Remodelling a helical minibinder against an actinomycete carboxypeptidase

The starting design is a 67-residue minibinder that lays its first and third helices across a patch of loops and strands on a carboxypeptidase from Actinomycetes. All structures here are computed, and every statement about binding is a prediction drawn from the modelled interface, with nothing measured.

The target sequence, which may be one domain of the enzyme: MATQTYTVNAWTPKGFYQPIDMGGVLNTVKAGSTVPAKFELFAGATELTDTSVVSMGVRPIQCSLLAVQDSIDITATGNTSLRYDSTGGQYIYNWKTPNMPGSCFQLTMTAADGSHIDANFKLK

The starting binder: GDSEEDDEFIRGWASNLRRYGSLVPRSIYSRLNRLLRRIQTAGRYSRRELLDLENASIRFVAAVLAA

Structure prediction before any mutation:
Amino acid sequence: MATQTYTVNAWTPKGFYQPIDMGGVLNTVKAGSTVPAKFELFAGATELTDTSVVSMGVRPIQCSLLAVQDSIDITATGNTSLRYDSTGGQYIYNWKTPNMPGSCFQLTMTAADGSHIDANFKLK
Amino acid sequence: GDSEEDDEFIRGWASNLRRYGSLVPRSIYSRLNRLLRRIQTAGRYSRRELLDLENASIRFVAAVLAA
């Protein structure tokens, strides 16, 4: 009797692309402005394009420590501003930032497999 | 610390409190407001007070986002 087991590779997010800086730095943007966050998502060699497998969210963070408060959950932003741009070959999420100068946020893309990417922002 | 940077920070958060205060639970509003008023009256603050203010501001922002 032959039994065949399949292993599903974790998906691989790519992004957020420039001009967003990754790696824990604060991206300074004007409060109330819209930030276009661009990224790609791959299942092995196959690029995913379905928006239903992506969830965008934000959470406030301390500007001085860049720390995520354990008691503050990510607030999902909804996916109405998320699309897959077939011309550019990437997802685009247009994040409308609140008009709260001096506040800091972490923007997170979470894929349905649990993989994620984050970027940090300070509103000016 | 430098009072110019501190004054600008305090005024900025006082403005955020005025703009969005009606959107948040009263306890969250009151905590941030009390800390801001205490620092404004004293004219100075400790490192602990700054951390308390940052924590209160994060909870305020989270409440605004949830509204």

Helix 1 follows the target from Asn99 to Ser103. The binder's Trp13 rests on target Gly102 and Ser103, while its Asn16, Arg19 and Tyr20 hydrogen bond to the backbone of that stretch. On helix 3, Glu54 hydrogen bonds to target Ser64, Asn55 to target Gln62 and Gln69, and Ile58 lies against target Pro60, Ile61, Gln62 and Ile72. The binder's Phe60, Val61, Val64 and Leu65 together cover the target's hydrophobic Met100 and Phe105.

The first variant combines Trp13His and Tyr20Arg, and is predicted to impair binding severely. Trp13 had covered target Gly102 and Ser103, and Tyr20 had met target Asn99 and Met100. A smaller ring and a flexible cation plausibly replace that aromatic surface poorly, but the variant cannot be placed reliably, and the two effects cannot be separated.

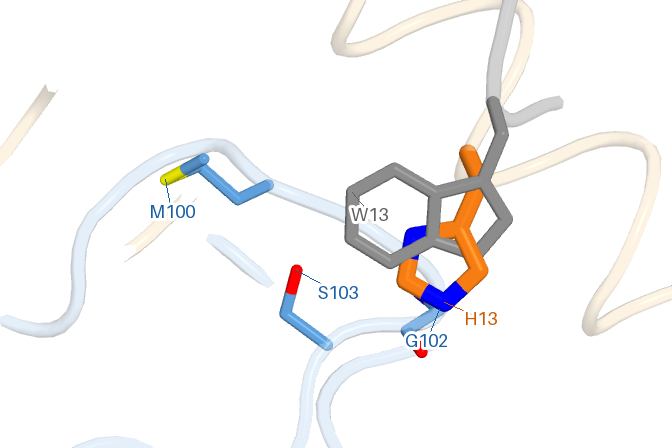
Trp13His beside target Met100, Gly102 and Ser103, with the old side chain gray, the new one orange and target residues blue. Only one of the repeated predictions is pictured each time, with dashes for its possible hydrogen bonds; only those that persist from model to model count as bonds in the text.

Glu54Lys with Arg59Glu is expected to hurt relative to the starting design. Both mutations reverse a charge, and only Glu54 had a steady partner, target Ser64. Lysine cannot accept a hydrogen bond as a carboxylate does, which may matter, although no dependable pose emerges to show it.

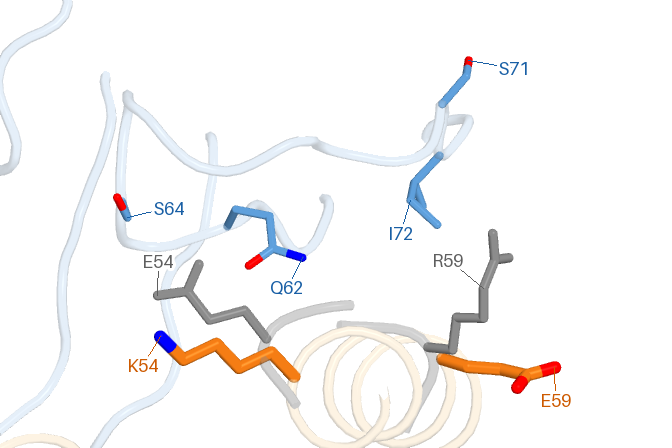
Glu54Lys and Arg59Glu near target Gln62, Ser64, Ser71 and Ile72.

Ile58Tyr is predicted to improve binding and becomes the running best. Tyrosine keeps the packing against target Pro60, Ile61 and Gln62, trades target Ile72 for Asp70, and hydrogen bonds to the Asp70 backbone. The likely advantage is a longer side chain that covers much the same surface and also reaches a polar partner at its edge.

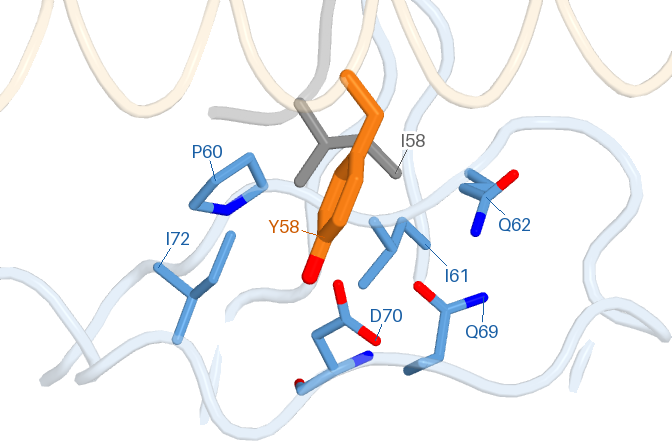
Ile58Tyr among target Pro60, Ile61, Gln62, Asp70 and Ile72.

On that background, Glu4Asp and Ala62Arg are predicted to be tolerated, with little change, and are not carried forward. Binder position 4 has no lasting contact either way. Ala62 touched only target Ile72, whereas arginine also reaches target Pro60 and forms a salt bridge with Asp70. These extra contacts bring no evident gain, perhaps because ordering and desolvating an arginine has its own cost.

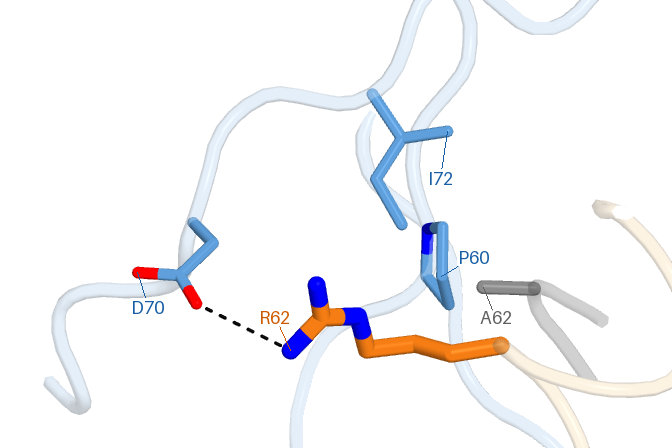
Ala62Arg with target Pro60, Asp70 and Ile72.

Glu54Gln, on its own, is predicted to impair binding. The hydrogen bond to target Ser64 disappears, and glutamine merely grazes that residue and Gln62. Since the two side chains are almost the same size, this suggests that the site favors the carboxylate itself.

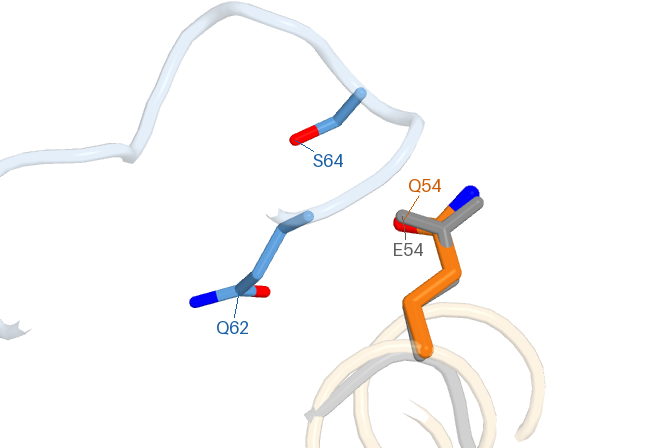
Glu54Gln beside target Gln62 and Ser64.

Pairing Glu54Arg with Arg59Asn is expected to hurt badly. Arginine at 54 gives up the bond to target Ser64 and only brushes the loop, while binder position 59 has no stable contact before or after. Putting a bulky donor in place of an acceptor is the likelier cause, though Arg59Asn may contribute.

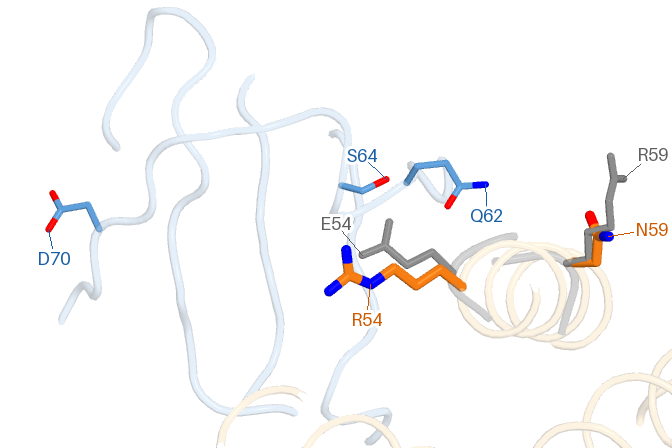
Glu54Arg and Arg59Asn near target Gln62, Ser64 and Asp70.

Glu54Asp, Ser57Tyr and Tyr58Lys together are predicted to be advantageous, and all three enter the running best. Asp54 tucks against target Gln62 and Cys63 and hydrogen bonds to the backbone of Cys63 and Ser64, as suits a short carboxylate facing a loop's amides. Tyr57 packs against and hydrogen bonds to target Ser103, where serine had no steady partner. Lys58 runs along target Pro60, Ile61, Gln62 and Ile72, replacing tyrosine's backbone bond to Asp70 with a salt bridge.

The rest of the interface adjusts too. Binder Phe9 now meets target Cys63 and Gly102, and binder Glu5 pairs with target Lys122, while the binder's Trp13, Tyr20 and Phe60 lose some packing. No single mutation can take the credit.

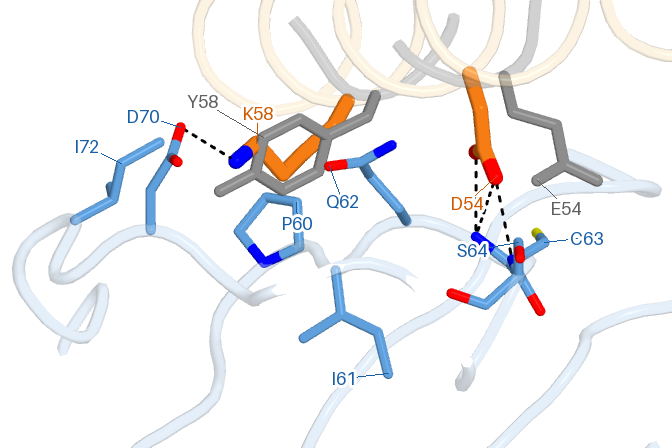
Tyr58Lys and Glu54Asp along target Pro60 to Ser64, with Asp70 and Ile72.

A variant carrying Asn16Tyr, Asp54His and Tyr57Asn is predicted to be very damaging. Each original residue made hydrogen bonds: Asn16 to the backbone of target Pro101, Asp54 to that of target Cys63 and Ser64, and Tyr57 to target Ser103. Disturbing both helices at once may explain why no convincing bound arrangement is found.

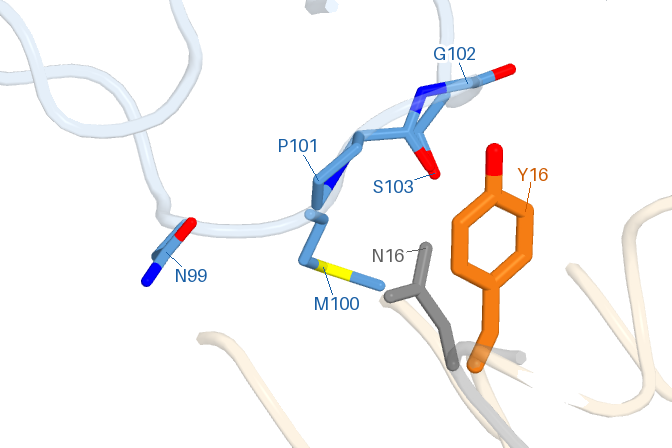
Asn16Tyr beside the target stretch from Asn99 to Ser103.

Trp13Glu plus Asn16Met is expected to impair binding greatly. In the running best, Trp13 lies on target Cys63 and bonds to the backbone of Gly102, while Asn16 lies on target Met100 and bonds to the backbone of Pro101. Neither new side chain normally donates a hydrogen bond, a plausible reason, although the variant's position is too uncertain to assign contacts.

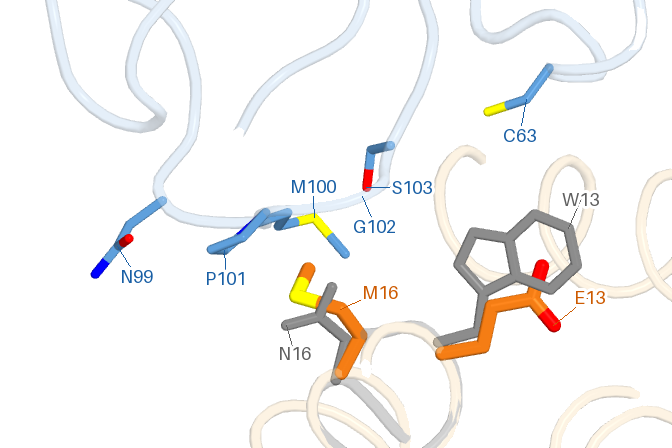
Asn16Met and Trp13Glu, laid onto the earlier design's pose, near target Cys63 and Asn99 to Ser103.

With Tyr20His, Asp54Val and Ala62Lys, predicted binding falls steeply. Valine cannot make the hydrogen bonds from Asp54 to target Cys63 and Ser64, and histidine may not reach the backbone of target Asn99 as Tyr20 did. Ala62 had only skimmed target Pro60. Without a trustworthy pose, the blame remains shared.

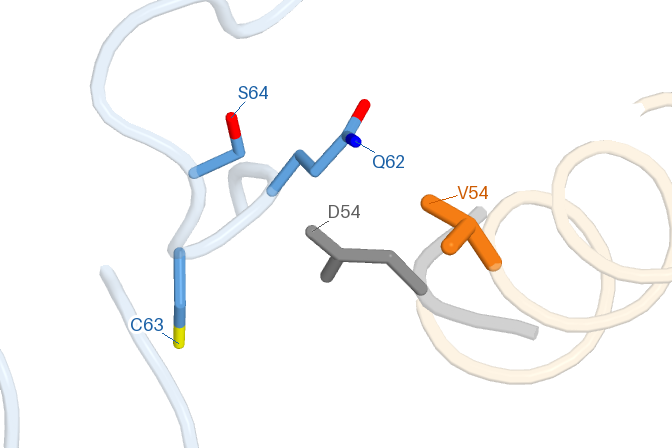
Asp54Val against target Gln62, Cys63 and Ser64.

Asp54Asn, Tyr57Phe and Lys58Tyr are together expected to hurt severely. They remove the charge facing the backbone of target Cys63 and Ser64, the hydroxyl available to target Ser103, and the cation paired with target Asp70. The new contacts cannot be modelled with confidence, but the result suggests that polar groups matter along this face of helix 3.

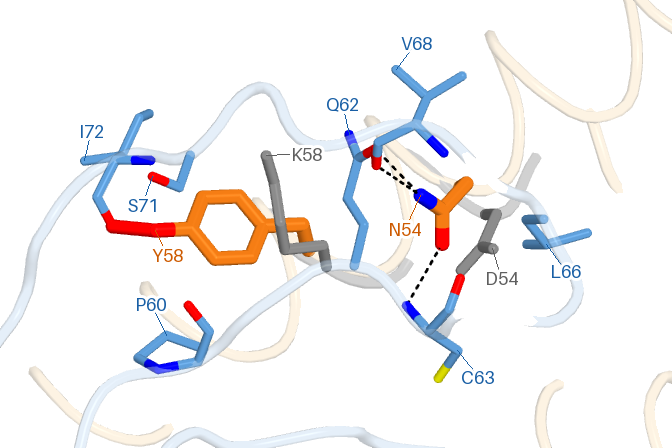
Lys58Tyr and Asp54Asn with target Pro60, Gln62, Cys63, Val68 and Ile72.

Lys58Tyr with Arg59Asn is predicted to be highly damaging. In the running best, both Lys58 and Arg59 form salt bridges with target Asp70, and both bridges vanish. Tyrosine still covers target Pro60 to Gln62, but without the backbone bond to Asp70 it made earlier. The binder's Glu5, Trp13 and Leu51 also lose contacts. Tyrosine was favored over isoleucine here, so its value may depend on its neighbors and on what it replaces.

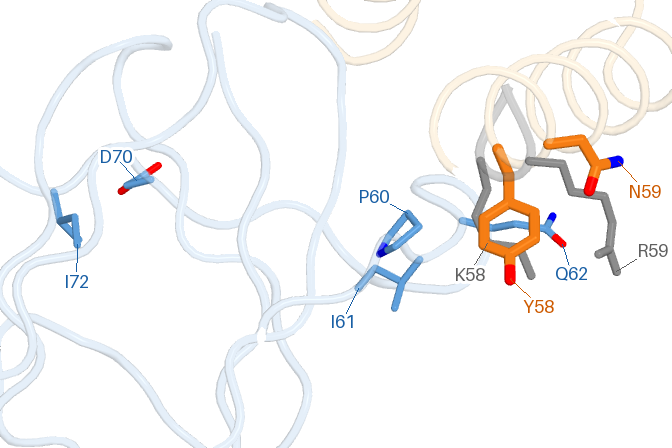
Lys58Tyr and Arg59Asn near target Pro60, Ile61, Gln62, Asp70 and Ile72.

Combining Asn16Tyr and Ala62Leu is predicted to impair binding sharply. Ala62 hardly met target Pro60, whereas Asn16 sat against target Met100 and bonded to the Pro101 backbone. A large ring may not fit that spot. No reliable complex emerges, however, and Asn16 has not been changed alone.

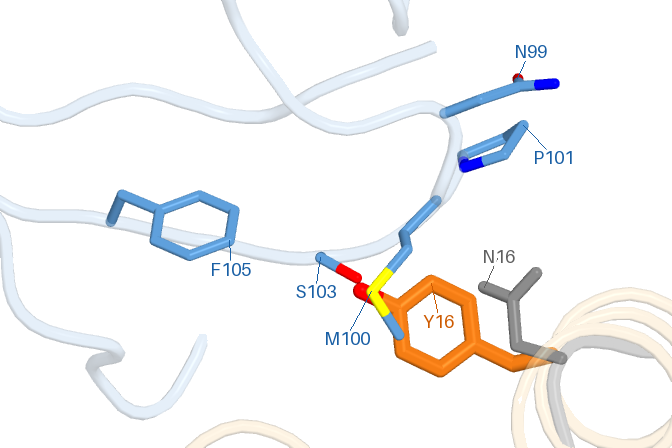
Asn16Tyr, laid onto the earlier design's pose, with target Asn99, Met100, Pro101, Ser103 and Phe105.

Phe9Leu, Leu51Arg and Asp54Asn are expected to do substantial damage as a set. Leu9 still touches target Cys63 and Gly102 but no longer Lys122, and binder position 51 loses its backbone hydrogen bond to target Gln62. Asn54 stays against target Gln62 without bonding to Cys63 or Ser64, again pointing to the carboxylate. Renewed packing by the binder's Tyr20 and Phe60 does not compensate.

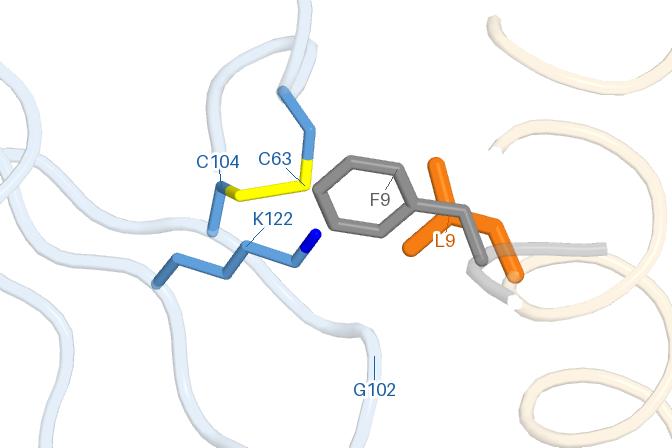
Phe9Leu among target Cys63, Gly102, Cys104 and Lys122.

Gly12Glu and Leu35Lys are expected to help, and both join the running best. Glycine scarcely reached target Pro101, while glutamate packs against Pro101 and Gly102 and should also favor the helix. Binder position 35, on helix 2, has no steady target contact, though an indirect effect is possible. Binder Leu51 gains packing on target Leu65. The salt bridges from Glu5 to target Lys122 and from Lys58 to target Asp70 are lost, so neither appears indispensable.

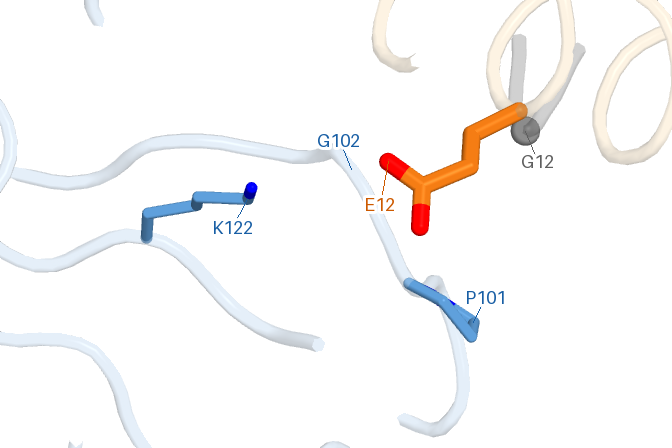
Gly12Glu beside target Pro101, Gly102 and Lys122.

Glu5Leu with Ala62Arg is predicted to improve binding, and the pair is carried forward. Leucine lies against target Val68 as glutamate did, and is chemically a better match for that nonpolar side chain. Arg62, like alanine, makes only glancing contact with target Pro60, and binder Leu51 slips off target Leu65. The contacts explain little here, so a hydrophobic gain at position 5 is only an inference.

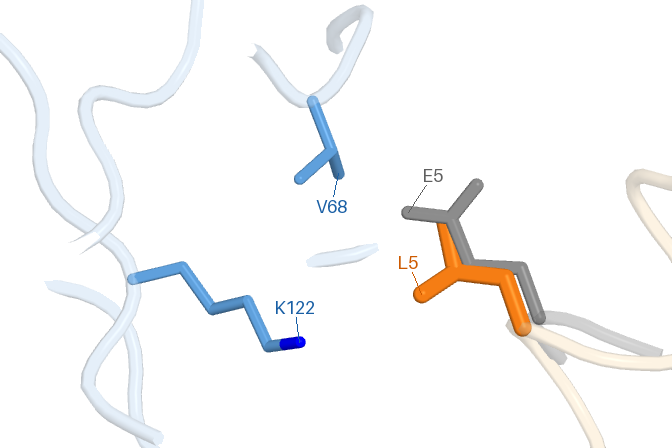
Glu5Leu with target Val68 and Lys122.

Asp6Glu together with Tyr57Asn is predicted to be damaging. Binder position 6 has no persistent partner in either form. Asn57 loses tyrosine's packing and hydrogen bond with target Ser103 and only just reaches Gly102, which probably accounts for the decline despite added packing by the binder's Trp13 and Val61.

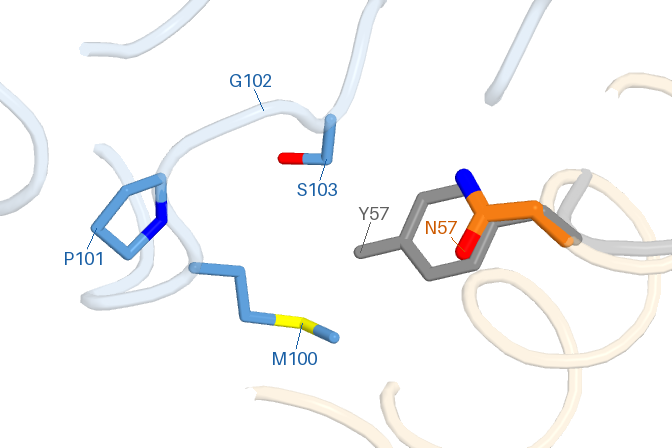
Tyr57Asn near target Met100, Pro101, Gly102 and Ser103.

Glu8Asp and Tyr57Ile are expected to hurt a great deal. Glu8 had only a marginal contact with target Lys122, while isoleucine lacks the reach and the hydroxyl that tyrosine offered target Ser103. That makes position 57 the stronger suspect, but there is no secure pose to confirm it.

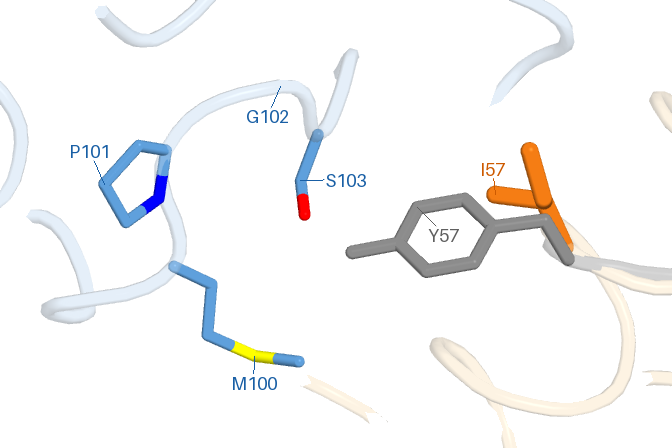
Tyr57Ile, laid onto the earlier design's pose, beside target Met100 to Ser103.

The best design overall is the one completed by Glu5Leu and Ala62Arg, and it is predicted to bind far better than the start. Relative to the starting sequence, it also carries Gly12Glu, Leu35Lys, Glu54Asp, Ser57Tyr and Ile58Lys.

Its sequence: GDSELDDEFIREWASNLRRYGSLVPRSIYSRLNRKLRRIQTAGRYSRRELLDLDNAYKRFVRAVLAA

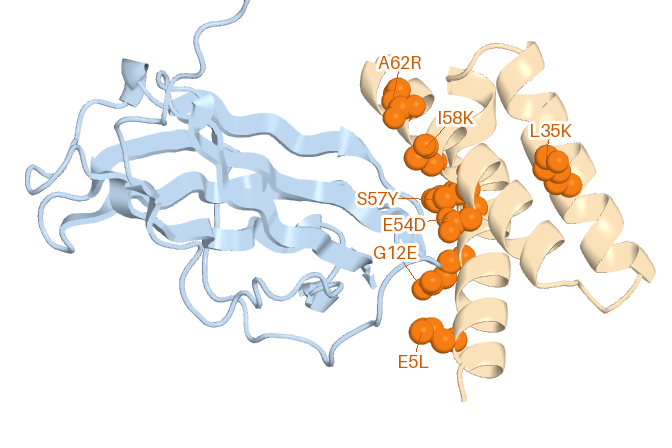
The whole final complex, with the target pale blue, the binder pale orange and side chains that differ from the start as orange spheres.

The predictions favor a binder that hydrogen bonds to the target's exposed backbone in two places, Gln62 to Ser64 and Asn99 to Gly102, and packs closely around those bonds. On helix 3, this means a carboxylate at 54, aspartate in the best design, and a tyrosine at 57 reaching target Ser103. Position 58 suits a long side chain with a polar tip lying along target Pro60 and Ile61, with Lys58 and Arg59 favored as a pair. The binder's nonpolar Val61, Val64 and Leu65 cover the patch around target Met100 and Phe105, though they were never varied.

On helix 1, the favored design keeps aromatics at 9, 13 and 20 and a small hydrogen-bonding amide at 16, with Glu12 against target Pro101 and Leu5 against target Val68. All of these preferences rest on combined mutations. The predictions argue against a neutral or positive residue at 54, a smaller side chain at 57, bulk at 16 and the loss of the large helix 1 rings, and they give little reason to expect a gain from simply adding a salt bridge at the rim.